Engineer: The site on this CENP-V/GFA domain-containing protein from Pseudomonadota mixes acidic and basic side chains with hydrophobic patches and exposed backbone. How does an antibody Fv satisfy them all?

Target: MSDIYQGSCLCTAVRYELQTAPKAVSHCHCSQCRKGHGALFATYGSVPRGALRILEGADYLTEYPSSESVLRAFCARCGSSLFWSRSQGEFADWISVALATLDTPFTPQKHKHIHLDSAVHGYPHT

Starting Fv: VH: QVQLQQSGPELVRPGASVKMSCKASGYTFTDSYMHWVKQRPGQALEWIGMIIPLVGEPTLNQKFRGKATLNVDKSSNTAYMQLSSLTSEDSAVYYCARKYWGTTYWGQGTTLTVSS VL: DIQMTQSPASLSASVGETVTITCRASENIDYFLTWYQQKQGKSPQLLVYNADRLLEGVPSRFSGSGSGTQFSLKINSLQPEDFGGYFCQHNRKSPYTFGGGTKLEVK

Analyst: We can ask one mutant at a time, comparing each with the template, the best design so far. All structures and binding outcomes here are computed, not measured. H: and L: mark the antibody's heavy and light chains, each numbered sequentially, and unprefixed residues belong to the target.

Engineer: Is binding impaired by H:W101Y+L:F32Y?

Analyst: Yes, it is predicted to be impaired. In CDR-H3, tyrosine keeps the tryptophan's contacts with Q6, R15 and L55, loses G7, and adds hydrogen bonds to R15 and D103. In CDR-L1, L:Y32 lies against I54 and A58 as the phenylalanine does. Nearby, L:N50 loses its backbone hydrogen bond to R53, which may be the cost, though neither mutation can be singled out.

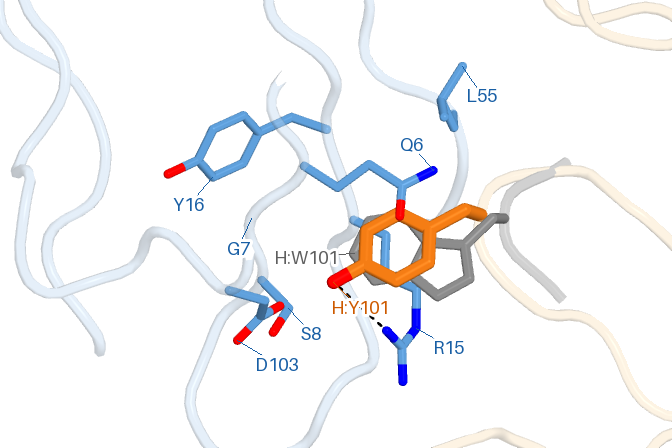
H:W101Y with target Q6, G7, R15, L55 and D103, showing the old side chain in gray, the new in orange and the target in blue. Dashes in these pictures mark polar contacts in a single prediction; a bond that most other predictions lack is treated as absent in the text.

Engineer: Would swapping the template for H:Y33R+H:Y100H+L:F32Y improve our hit?

Analyst: No, the prediction is a lateral change. In CDR-H1, arginine gains a salt bridge to E56 and a hydrogen bond to the T12 backbone, but brings positive charge near R15. In CDR-H3, histidine gives up the tyrosine's packing against R15, while L:Y32 keeps the same partners. Gains and losses may cancel.

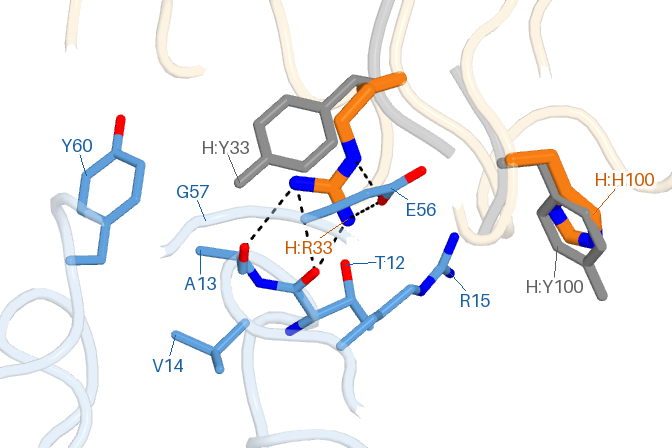
H:Y33R and H:Y100H with target T12, A13, R15 and E56.

Engineer: Where does H:D31Y stand relative to the template?

Analyst: Far behind in predicted binding. This CDR-H1 aspartate has a backbone hydrogen bond with R15, and the mutant yields no reliable docked structure. A bulky, neutral ring may suit the arginine's surroundings less than a small acid does, but that is an inference.

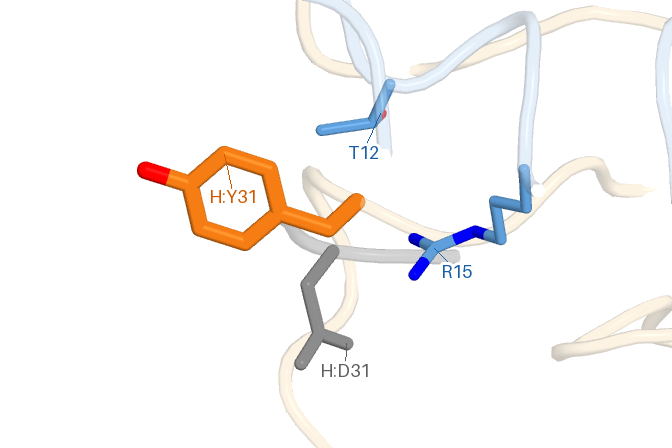
H:D31Y with target T12 and R15.

Engineer: Is L:Y31R predicted to be an improvement?

Analyst: No, a large step backward. The CDR-L1 tyrosine rests against R53 and hydrogen-bonds to the I54 backbone. The mutant cannot be placed with confidence, plausibly because the new arginine faces the target's own.

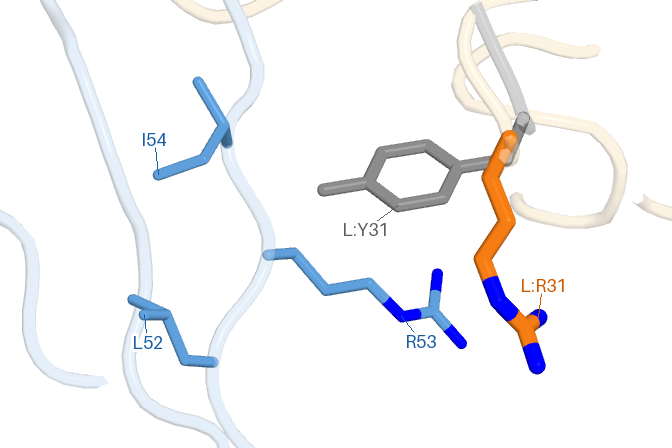
L:Y31R with target L52, R53 and I54.

Engineer: Does L:N50W compromise binding?

Analyst: Yes, severely, in the prediction. This CDR-L2 asparagine makes hydrogen bonds involving the backbone at R53 and I54. No dependable complex emerges with tryptophan, which is probably too large for such a close approach to the strand.

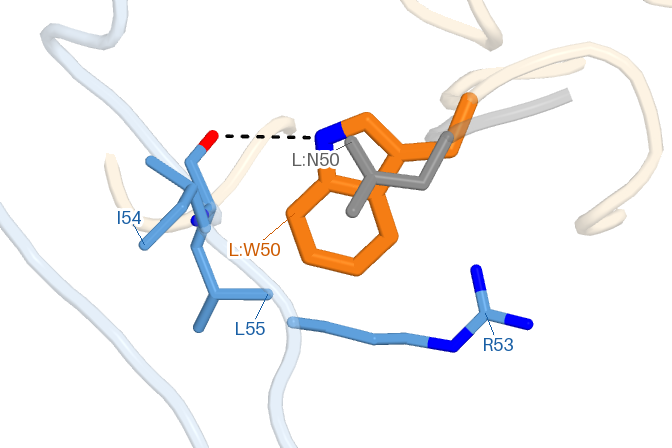
L:N50W with target R53, I54 and L55.

Engineer: Is binding impaired by L:R53F?

Analyst: Yes, it is expected to be greatly impaired. The CDR-L2 arginine forms a salt bridge with E17, although it also sits near the target's R53. Phenylalanine removes both attraction and repulsion, and the binding mode becomes uncertain. That suggests the salt bridge is worth the nearby like charge.

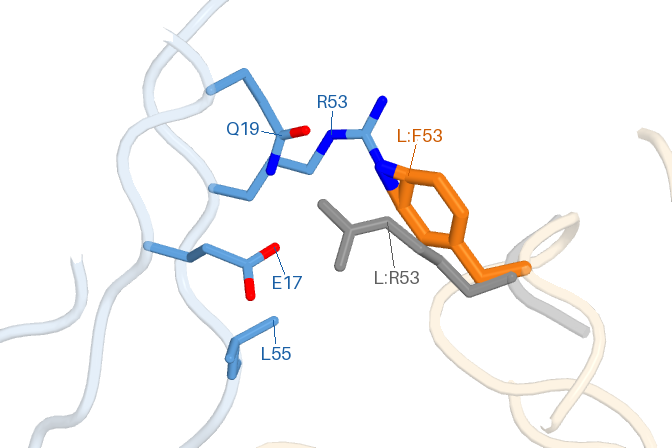
L:R53F with target E17, Q19, R53 and L55.

Engineer: Would H:K99S+H:W101F make a better hit than the template?

Analyst: No, predicted binding stays about the same. In CDR-H3, serine hydrogen-bonds to E56, which the lysine only grazes. Phenylalanine keeps the tryptophan's partners and adds Y16. However, H:Y100 and H:G102 lose their backbone hydrogen bonds to E56. Around R77, H:E57 gains a backbone hydrogen bond and H:I52 loses contact, so the trades seem to balance.

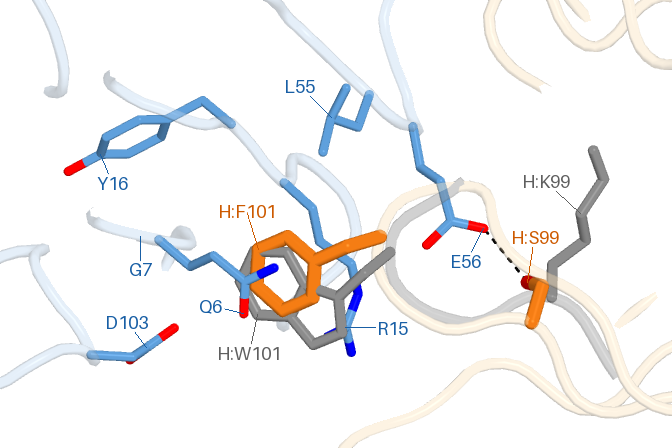
H:W101F and H:K99S with target Q6, R15, Y16, L55 and E56.

Engineer: Where does H:Y33K+H:W101Y stand?

Analyst: Ahead in predicted binding, so it becomes the template. Lysine retains the tyrosine's packing and backbone bond at A13, and replaces its contact with E56 by a salt bridge. H:Y101 again hydrogen-bonds to R15 and D103, and L:N91 gains a bond to the L55 backbone. Since H:W101Y also appears in a weaker mutant, its companion seems to matter, but neither mutation is tested alone.

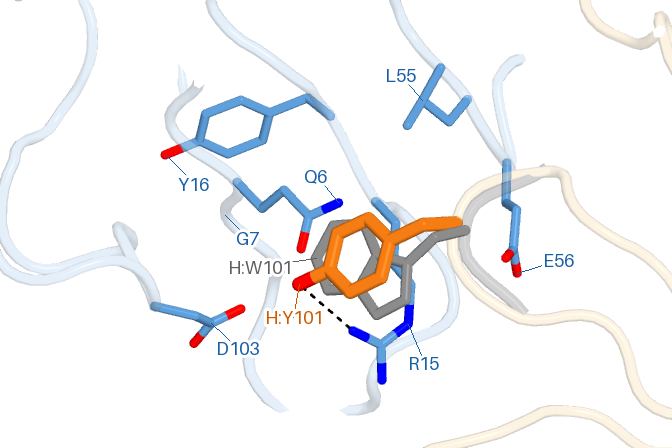
H:W101Y with target Q6, R15, L55, E56 and D103.

Engineer: Is H:K33W+H:K99R+L:R53E predicted to improve on that template?

Analyst: No, it is a step backward. Tryptophan reaches Y60 but gives up the salt bridge to E56, which H:R99 now supplies. L:E53 pairs with the target's R53 and hydrogen-bonds to Q19, but faces the like charge of E17. Meanwhile, H:Y101 loses its backbone bond to E56, L:N91 its bond to L55, and H:I52 its contact with R77. The rearranged charge pairs apparently do not cover these losses.

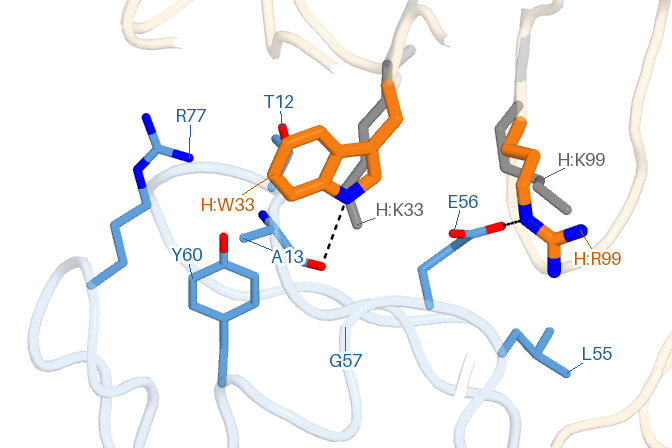
H:K33W and H:K99R with target A13, E56 and Y60.

Engineer: Does H:P53V compromise binding?

Analyst: No, it is a predicted improvement and becomes the template. Neither residue at this CDR-H2 position makes lasting contact with the target. H:V55 takes over from H:I52 against R77, and H:K33 gains a hydrogen bond to the T12 backbone. Removing proline's constraint may let the loop settle more favorably.

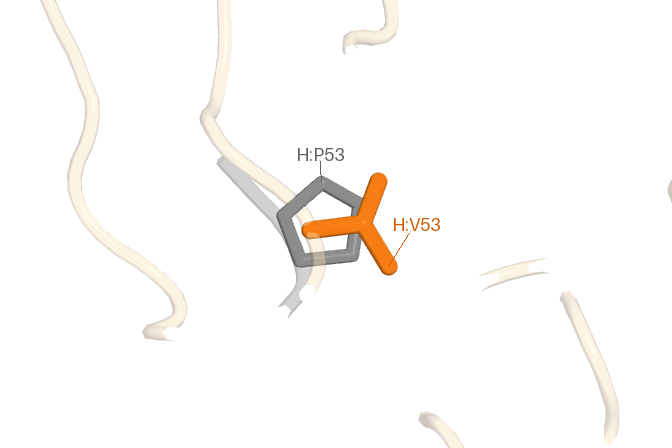
H:P53V, with no target residue near enough to be drawn.

Engineer: Is binding impaired by H:G56D+H:E57D+H:T103V?

Analyst: Not at all; it is predicted to be enhanced, and all three carry forward. In CDR-H2, the shorter H:D57 keeps the glutamate's packing and salt bridge with R77. H:56 and, in CDR-H3, H:103 have no persistent target contact before or after. Extra negative charge near R77 might help, but the contacts do not explain the gain.

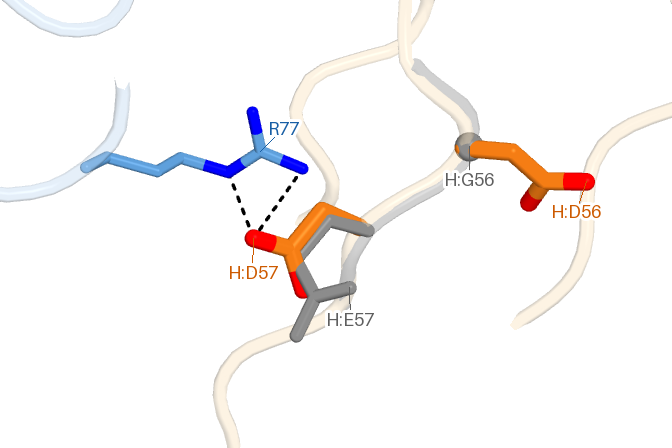
H:E57D and H:G56D with target R77.

Engineer: Would swapping the template for H:K33T+H:L54M+L:K93I improve our hit?

Analyst: No, it is a predicted setback. Threonine only brushes E56, giving up the salt bridge and the bonds to the T12 and A13 backbone. In CDR-H2, methionine touches T12 where leucine touches C11, and H:I52 gains Y60. In CDR-L3, isoleucine stays against D59. Losing the lysine's reach at H:33 is the likeliest cause, though it is not isolated.

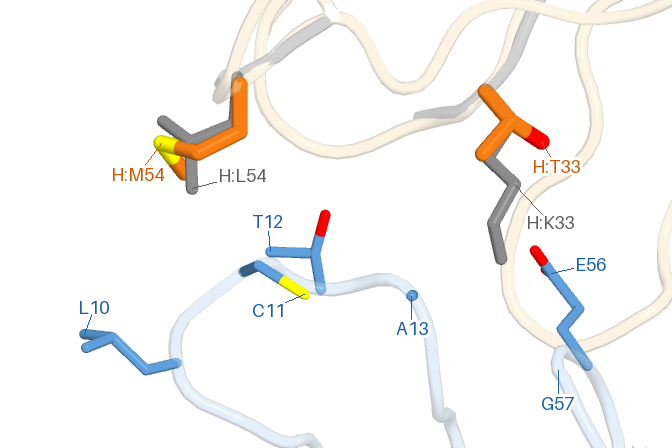
H:K33T and H:L54M with target C11, T12, A13 and E56.

Engineer: Where does H:I52A+L:F32I stand against the template?

Analyst: Far behind, by prediction. Alanine loses the isoleucine's contact with A13 and scarcely reaches C11, which H:L54 also releases. L:I32 only skims I54 and A58, where the phenyl ring fits closely. L:R92 picks up A58, but shrinking both hydrophobic side chains probably leaves the interface underfilled.

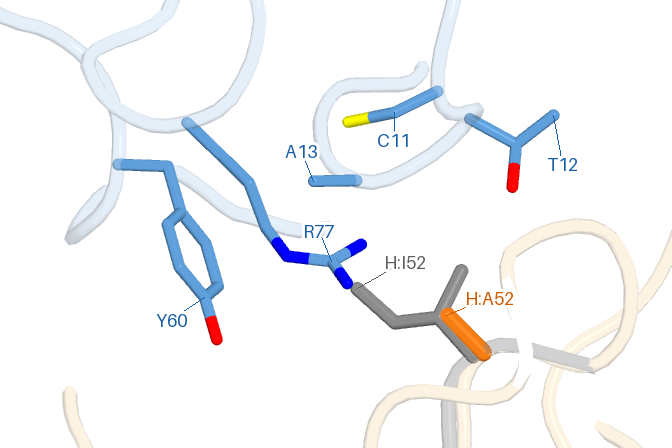
H:I52A with target C11, T12 and A13.

Engineer: Is L:K93Q predicted to be an improvement?

Analyst: No, roughly equal, so the template stays. Glutamine lies against D59 just as lysine does. The lysine shows no salt bridge there, which may be why its charge is dispensable.

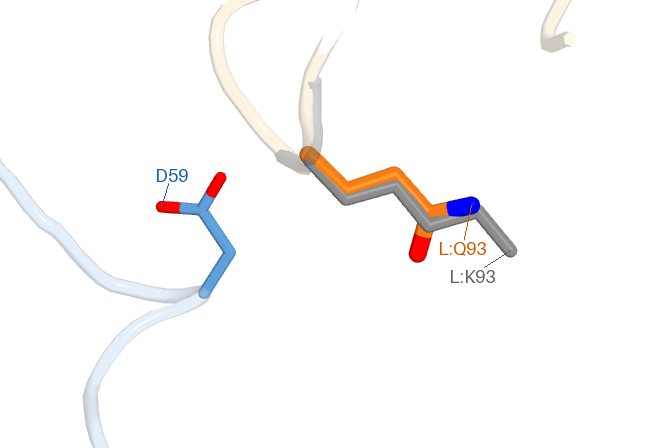
L:K93Q with target D59.

Engineer: Does L:Y31Q compromise binding?

Analyst: No, it about matches the template in the prediction. Glutamine makes only slight contact with R53 and loses the bond to the I54 backbone. H:T59 also loses its bond to Y60, while L:R53 no longer sits close to the target's R53, perhaps compensating. The ring appears dispensable here, so arginine's poor showing on the earlier template more likely reflects its charge.

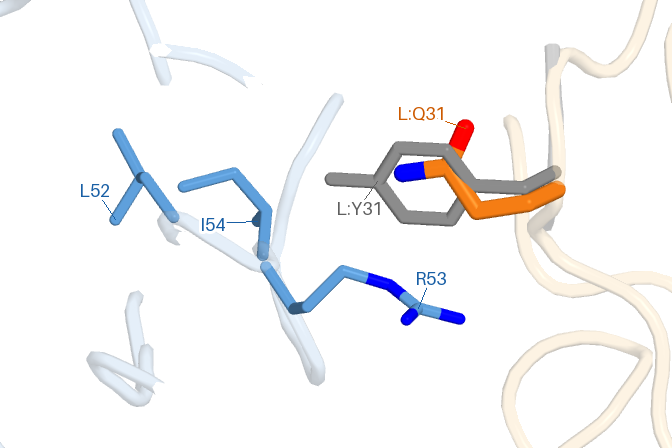
L:Y31Q with target L52, R53 and I54.

Engineer: Is binding impaired by H:D57Q+L:F32Y+L:R92N?

Analyst: Yes, the predicted loss is large. Glutamine still touches R77, but a hydrogen bond replaces the salt bridge, and H:V55 loses contact with that arginine. L:Y32 keeps I54 and A58, and L:92 in CDR-L3 stays at the fringe of A58 and D59. A looser hold on R77 is the most visible explanation, though the light-chain mutations may contribute.

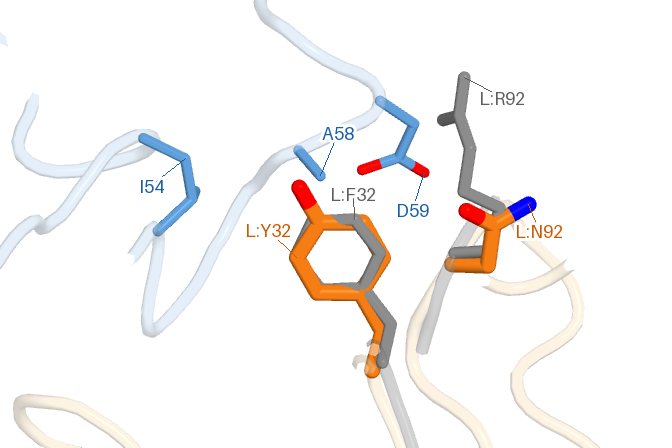
L:F32Y and L:R92N with target I54, A58 and D59.

Engineer: Which design comes out best overall?

Analyst: The one carrying H:Y33K+H:P53V+H:G56D+H:E57D+H:W101Y+H:T103V, with the light chain unchanged. It is predicted to bind far better than the start, with a confidently modelled interface.

Final Fv: VH: QVQLQQSGPELVRPGASVKMSCKASGYTFTDSKMHWVKQRPGQALEWIGMIIVLVDDPTLNQKFRGKATLNVDKSSNTAYMQLSSLTSEDSAVYYCARKYYGVTYWGQGTTLTVSS VL: DIQMTQSPASLSASVGETVTITCRASENIDYFLTWYQQKQGKSPQLLVYNADRLLEGVPSRFSGSGSGTQFSLKINSLQPEDFGGYFCQHNRKSPYTFGGGTKLEVK

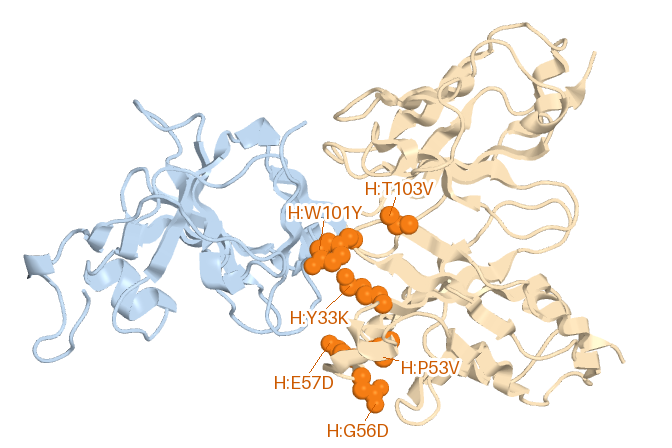
The final complex, with the target in pale blue, the binder in pale orange and the side chains that differ from the start as orange spheres.

Engineer: So what does this target want from a binder?

Analyst: The predictions favor well-placed opposite charges: lysine at H:33 for E56, an acid at H:57 for R77, arginine at L:53 for E17, and L:D52 for the target's R53. E56 is also held by backbone hydrogen bonds from H:100 through H:102. An aromatic ring at H:101 covers Q6, R15 and L55, with tyrosine adding bonds to R15 and D103.

They also favor keeping H:D31 and L:N50 small and polar, and retaining the hydrophobic bulk of H:I52 against A13 and L:F32 against I54 and A58. Away from direct contact, valine is preferred to proline at H:53. L:31 and L:93 both tolerate glutamine.

The changes to avoid are large rings at H:31 or L:50, arginine at L:31 and phenylalanine at L:53. Shortening H:33, neutralizing H:57 and trimming H:52 or L:32 also look unfavorable, though that evidence comes only from combined mutations.